# Side-chain changes in a minibinder against an S26 family signal peptidase

The starting design was a 63-residue minibinder, modelled with a strand and two helices lying against its target, an S26 family signal peptidase.

Target sequence: MLPAMAFAPIRRFVVEGESMLPRYANGDLVFASKSKRARVGQVRVLRHPYNPGMWLVKRVASVRGDDMTISSDNPDATRADSREFGHVPVAGSLRVIGRLRARS

Starting binder sequence: GWFTIRDGEGFEFDDAEDDETQLRDLKALAKQFMPEYADYIDTLSLDEVKAFIKRNAKKFAAS

The two are predicted to dock like this:
């Protein structure tokens, strides 16, 4: 028997890199829930479009039906966003609901 | 780095959603990490569940 908590609705990810500074720093924990509706300004966790073993944390810059564009809050740290990918699917992404700053 | 996250200081919420959705998500988050408080958590308003999570922030780093 699996308790309800074994089917966790909220996923926890560790931020790697500086692409979402200043709000999300390397080592921070982000908590994200399944969410079908993207809205401009949301931060979402999504699989890299060309390397699906890799997860990205990005901000929704625009929404077009079932697709969105994503931006990095610190774009000089990376080009791995819609500057490279164009539109990406909303499906499979998760909406960040909170962030816990790692202590140093 | 010699500072320590005190309860309530390190947890910030993403406010990009309407309040009803945020309340549901934060209750789910709190119950997932502190299931012993599930009945209490169900009674909380949005501001109260935010405060509850902040004052228990260490629980969210533990696995």
């Amino acid at each position: 028997m699996l308790p309800a908590m074994a089917f966790a609705p909220i996923r926890r990810f560790v931020v790697e890199g500086e692409s979402m500074l200043p709000r999300y720093a390397n080592g921070d924990l982000v908590f994200a829930s399944k969410s079908k509706r993207a809205r401009v300004g949301q931060v979402r966790v999504l699989r890299h479009p060309y390397n699906p073993g890799m997860w990205l944390v990005k901000r929704v810059a625009s929404v077009r039906g079932d697709d969105m564009t994503i931006s990095s809050d610190n774009p000089d740290a990376t080009r791995a966003d819609s500057r490279e990918f164009g539109h990406v699917p909303v499906a499979g992404s998760l909406r960040v609901i909170g962030r816990l700053r790692a202590r140093s | 780095g010699w500072f320590t996250i005190r309860d309530g200081e390190g947890f910030e919420f993403d406010d990009a959603e309407d309040d009803e959705t945020q309340l549901r998500d934060l209750k789910a988050l709190a119950k997932q990490f502190m299931p012993e408080y599930a009945d209490y958590i169900d009674t909380l308003s949005l501001d109260e569940v935010k405060a509850f999570i902040k004052r228990n922030a260490k629980k969210f780093a533990a696995s």

Every structure here was computed, and every statement about binding rests on a prediction rather than a measurement.

Binder residues 10 to 14 ran alongside the target, making backbone hydrogen bonds with its Ile97, Arg99 and Arg101. The binder's first helix covered a hydrophobic patch of target Ile10, Phe31 and Ile97, and its third helix reached target Arg12 and Phe31. Acidic binder side chains paired with nearby target arginines.

## Step 1: Phe3→Leu, Phe60→Trp

The model indicated greatly impaired binding for this pair. Neither residue at binder position 3 held a steady contact, but Trp60 lost the packing that Phe60 had made on target Phe31. The larger ring may have fitted poorly there, and the start remained the working design.

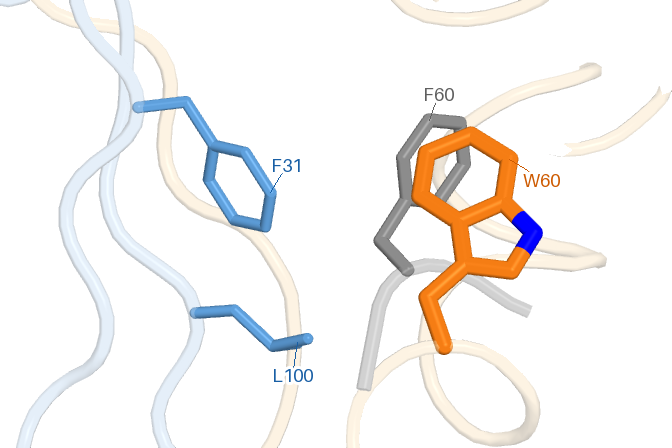
Phe60→Trp near target Phe31 and Leu100, with the old side chain gray, the new one orange and target residues blue. The close-ups each come from a single predicted structure, whose polar contacts are dashed; the discussion ignores those that don't recur across predictions.

## Step 2: Gly10→Pro, Leu26→Met, Phe60→Asn, Ala61→Met

Following these changes, predicted binding was sharply reduced. Pro10, which has no amide hydrogen, lost the backbone bond to target Arg101, and Asn60 let go of target Arg12 and Phe31. The methionines packed against target Ile97 and Leu100, apparently too little to compensate.

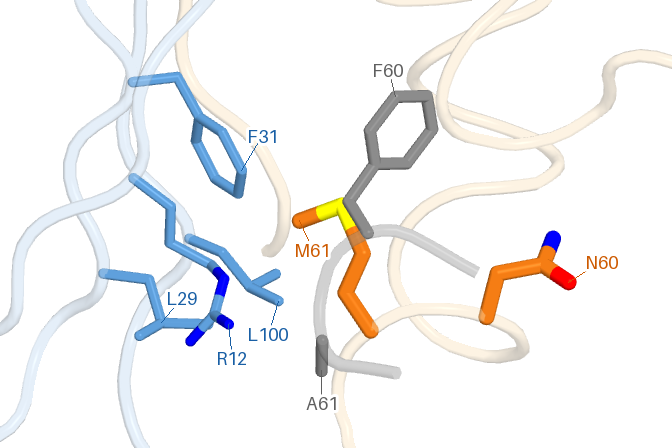
Ala61→Met and Phe60→Asn with target Arg12, Leu29, Phe31 and Leu100.

## Step 3: Arg6→Glu, Phe33→Tyr

Predicted affinity for this variant went up, and it became the working design. Tyr33 rested on target Phe31 as phenylalanine had, and position 6 still had no steady contact. Elsewhere, binder Phe3 and Gln32 gained packing on target Ala102 and Pro9, respectively. An acid may suit this arginine-rich surface, but the direct contacts did not explain the gain.

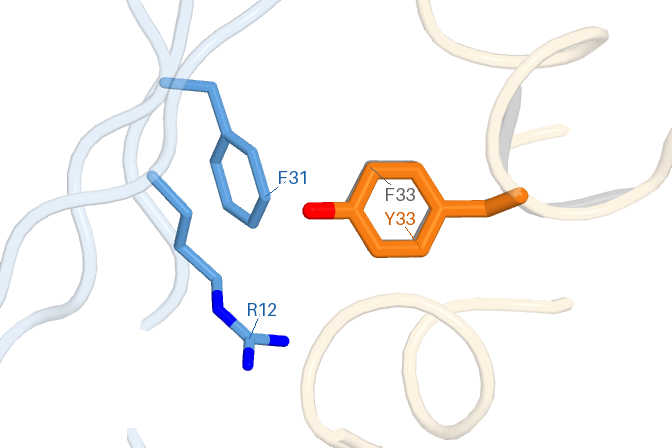
Phe33→Tyr with target Arg12 and Phe31.

## Step 4: Phe13→Val, Leu29→Met

The model returned weaker binding, so neither change was kept. Met29 covered the same hydrophobic patch as leucine, while Val13 lost a backbone hydrogen bond to target Arg23. Binder Phe11 also came off target Phe31, and binder Ala28 off target Ile10, suggesting a disturbed fit.

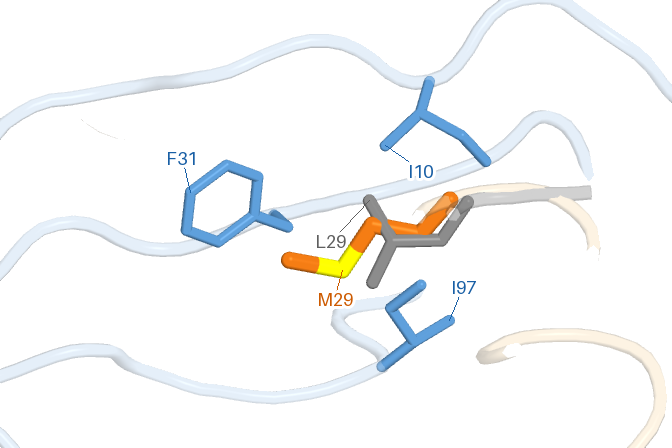
Leu29→Met with target Ile10, Phe31 and Ile97.

## Step 5: Trp2→Gln, Gly10→Ile, Gln32→Leu, Ala61→Trp

After these changes, computed binding was reduced. Gln32 had lain against target residues 8 to 10 and hydrogen-bonded to the Ile10 backbone, which a leucine side chain cannot do. That loss may have outweighed the new packing of binder Ile10 and Trp61 on target Leu100. Position 2 gave up only a glancing contact.

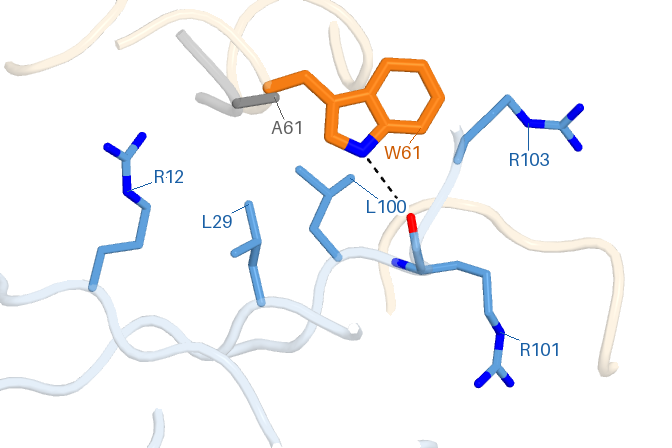
Ala61→Trp with target Leu100, Arg101 and Arg103.

## Step 6: Phe3→Tyr, Gln32→Arg

Predicted affinity went down. Arg32 only grazed target Ile10 and lost the bond to its backbone, so a long polar side chain seemed no substitute for glutamine. The ring at binder position 3 also moved from target Arg101 and Ala102 to Arg103, and either change could have been responsible.

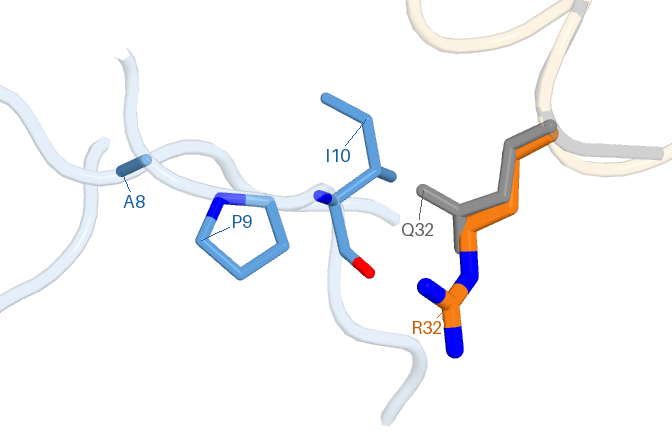
Gln32→Arg with target Ala8, Pro9 and Ile10.

## Step 7: Thr4→Asp, Ser63→Trp

The model showed essentially unaltered binding, and the working design stood. Before and after, binder position 4 merely brushed target Arg103, and position 63 target Arg12. Added charge and bulk found no firm partner on these loops.

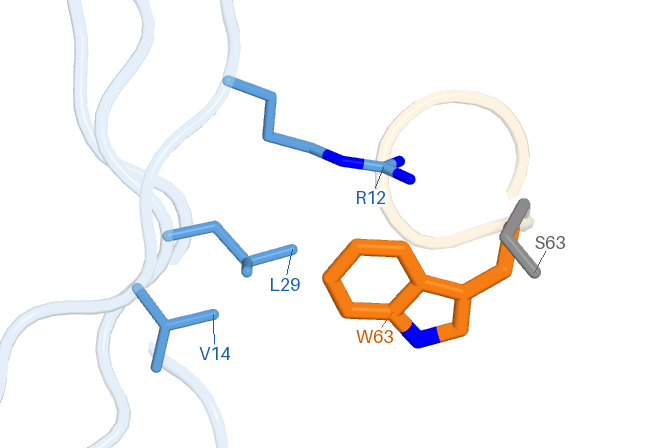
Ser63→Trp with target Arg12, Val14 and Leu29.

## Step 8: Phe3→Trp, Ala16→Ser, Glu17→Trp, Tyr33→Trp

With these changes, predicted binding was about the same, and none was carried forward. Trp17 traded a salt bridge to target Arg39 and a hydrogen bond to target Gln42 for packing on both. Trp33 spread onto target Ile10 and Arg12, Trp3 reached target Leu100, and Ser16 made no steady contact. Extra packing may have balanced the lost polar bonds.

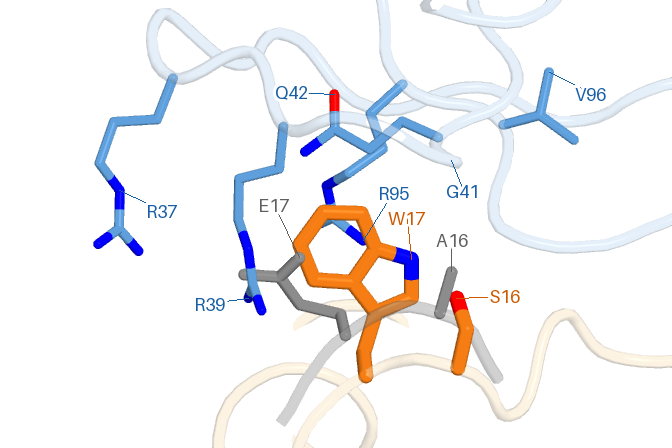
Glu17→Trp and Ala16→Ser with target Arg39, Gly41, Gln42 and Arg95.

## Step 9: Trp2→Glu, Phe3→Glu, Phe11→Leu, Asp14→Pro

Expected affinity for this variant fell. Pro14 lost both the hydrogen bond to target Tyr24 and the backbone pairing with target Ile97, plausibly loosening the end of the strand. Leu11 kept target Leu100 but left Phe31 and Gly98. Neither glutamate engaged the target, so the packing from binder Phe3 went too.

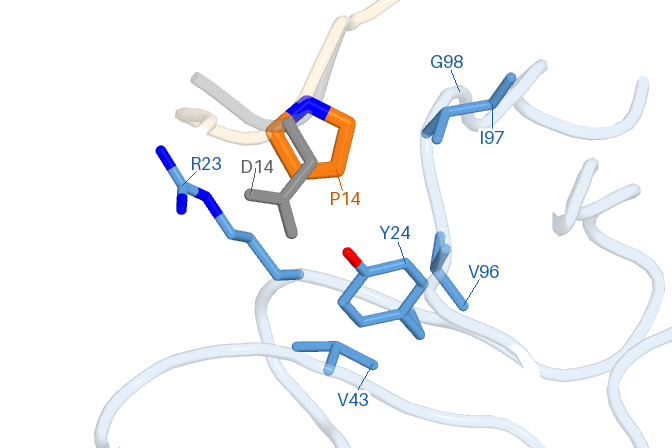
Asp14→Pro with target Tyr24, Val96, Ile97 and Gly98.

## Step 10: Ala28→Trp, Gln32→Val, Phe60→Asp, Ala62→Asp

Modelled binding was severely impaired. The original residues had contacted target Ile10, Arg12 and Phe31, so both helical footholds were altered together. The variant could not be placed reliably on the target, leaving no new contacts to interpret.

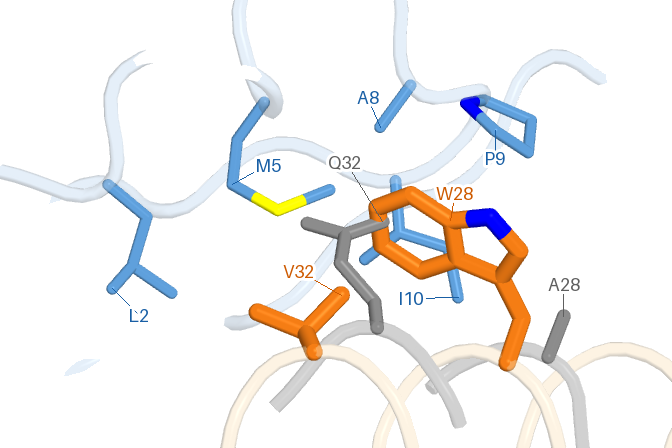
Gln32→Val and Ala28→Trp with target Ala8, Pro9 and Ile10.

## Step 11: Gly10→Gln, Phe11→Trp, Asp25→Arg, Gln32→Phe

Following this set, predicted binding dropped steeply, and the binder's placement was again uncertain. Asp25 had formed a salt bridge with target Arg95, so reversing its charge could have caused repulsion. Phe32 also lacked glutamine's hydrogen-bonding group, and positions 10 and 11 grew bulkier, so no single cause could be assigned.

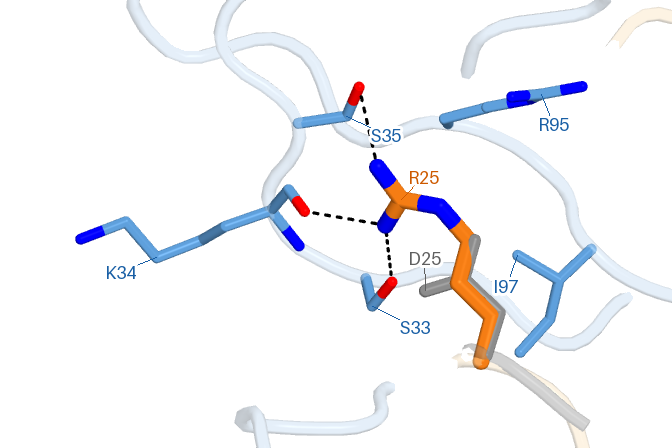
Asp25→Arg with target Ser33, Arg95 and Ile97.

## Step 12: Ile5→Tyr, Phe11→Leu, Phe60→Leu, Ala62→Asn

Predicted affinity rose greatly, and all four changes entered the working design. Where Ile5 had made no steady contact, Tyr5 settled against target Asp28, Leu29, Leu100 and Ala102 and hydrogen-bonded to the target's Gly27 backbone. Binder Phe3 now packed on target Asn26 and Gly27, and binder Thr4 paired with the backbone of target Arg103.

Leu60 and Asn62 preserved the earlier contacts, Leu11 kept only target Leu100, and binder Glu17 lost its salt bridge. The anchored loop was therefore the likeliest source of the gain, although Tyr5 was never introduced alone.

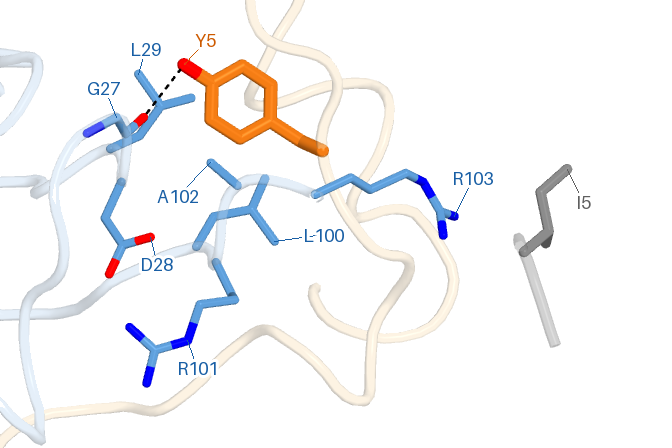
Ile5→Tyr with target Gly27, Asp28, Leu29, Leu100 and Ala102, the old binder laid onto the new pose.

## Step 13: Tyr5→Glu, Gly10→Met, Leu11→Trp, Asp14→Val

The model gave much weaker binding. Glu5 held none of tyrosine's contacts, and binder Phe3 lost its packing too, as though the loop had come loose. Val14 kept its backbone pairing but gave up polar bonds to target Arg23, Tyr24 and Gly98. Broader packing by Met10 and Trp11 did not rescue the variant.

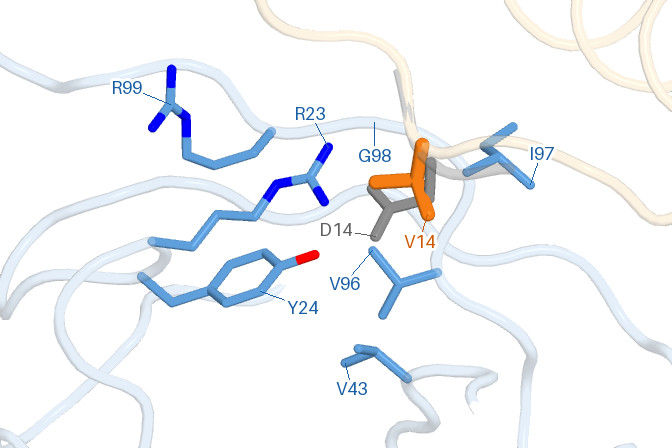
Asp14→Val with target Arg23, Tyr24, Ile97 and Gly98.

## Step 14: Phe3→Tyr, Asp7→Asn, Leu11→Arg, Asp14→Glu

After these changes, computed binding was greatly reduced. Arg11 left target Leu100 and sat beside target Arg23, probably an unfavorable meeting of like charges. Asn7 lost a salt bridge to target Arg103, Tyr3 shifted onto that arginine, and binder Tyr5 lost its bond to target Gly27. Glu14 retained most of aspartate's contacts and seemed a less likely culprit.

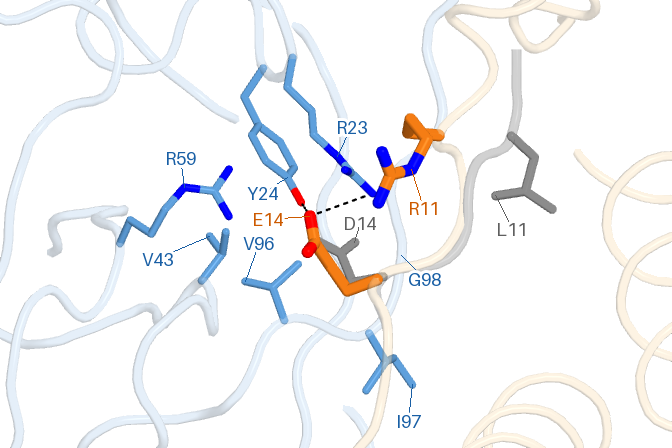
Asp14→Glu and Leu11→Arg with target Arg23, Tyr24, Val96 and Ile97.

## Step 15: Phe3→Gln, Thr4→His, Tyr5→Phe, Glu6→Gly

Predicted affinity declined. Phe5 kept much of the packing but, lacking a hydroxyl, made no bond to target Gly27. Gln3 left target Asn26 and Gly27, Gly6 lost a backbone pairing with target Arg101, and His4 kept the one with target Arg103. The hydroxyl probably mattered, though its share could not be separated.

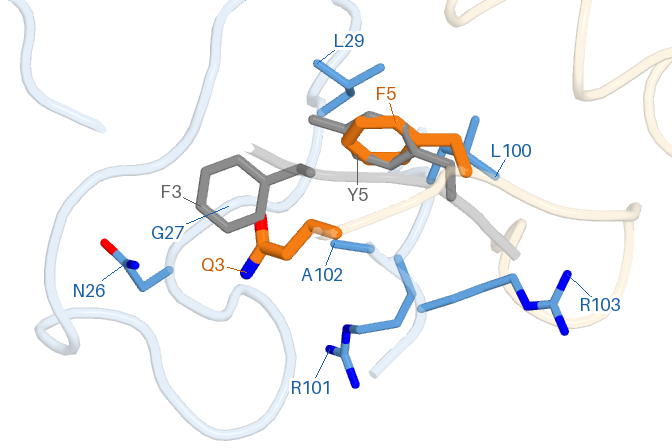
Tyr5→Phe and Phe3→Gln with target Asn26, Gly27, Leu29 and Ala102.

## Step 16: Tyr5→Lys, Leu11→His, Glu12→Gln, Ala61→Ser

Modelled binding was heavily impaired, so the working design stayed. The binder shifted on the target, Lys5 found no steady partner, and His11 came off target Leu100. Neutral Gln12 lost the salt bridges to target Arg23 and Arg99, while Ser61 kept its backbone bond to target Arg12. Loop and strand appeared to have weakened together.

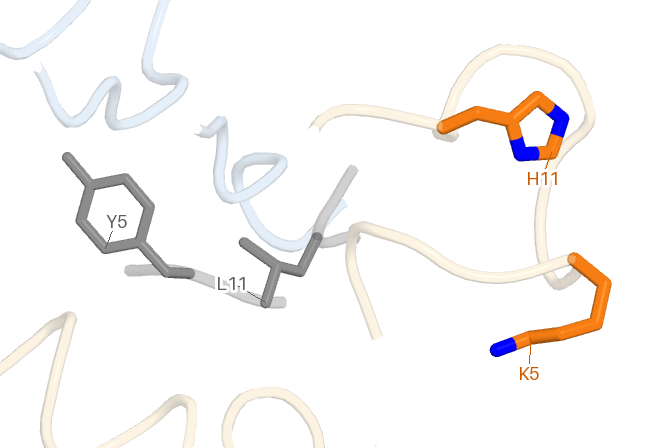
Tyr5→Lys and Leu11→His, with the old binder laid onto the new pose.

## What this target wants from a binder

The best design overall came from step 12, with a confidently modelled interface and far better predicted binding than the start. It carried Ile5→Tyr, Arg6→Glu, Phe11→Leu, Phe33→Tyr, Phe60→Leu and Ala62→Asn.

Final binder sequence: GWFTYEDGEGLEFDDAEDDETQLRDLKALAKQYMPEYADYIDTLSLDEVKAFIKRNAKKLANS

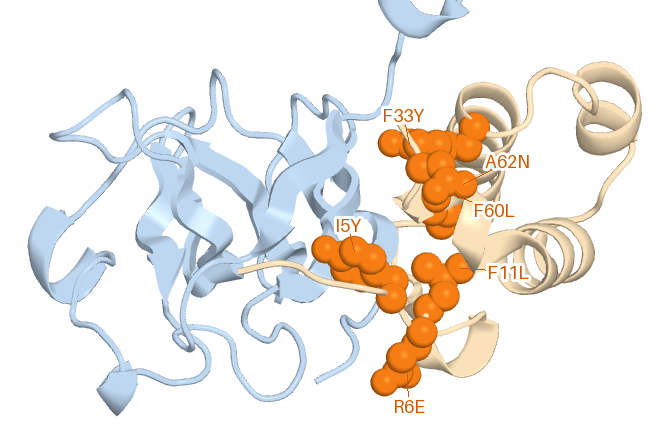
The final complex, with the target pale blue, the binder pale orange and side chains that differ from the start as orange spheres.

Because changes always came in groups, preferences at single positions are inferences. The predictions favored a binder that paired its backbone along target residues 97 to 103 and anchored its N-terminal loop with Tyr5, offering both ring and hydroxyl, beside Phe3. They favored acids at binder positions 7, 12, 14 and 25, facing target arginines. Hydrophobic packing came from binder Leu11, Leu29, Tyr33 and Leu60, with leucine sufficient at 11 and 60, while binder Gln32 bonded to the target backbone.

Binder positions 17 and 63 appeared tolerant, but extra bulk brought no clear reward. The predictions argued against proline at binder positions 10 and 14, positive charge at 11 or 25, tryptophan or polar side chains at 11 and 60, and every replacement tried for Tyr5 or Gln32.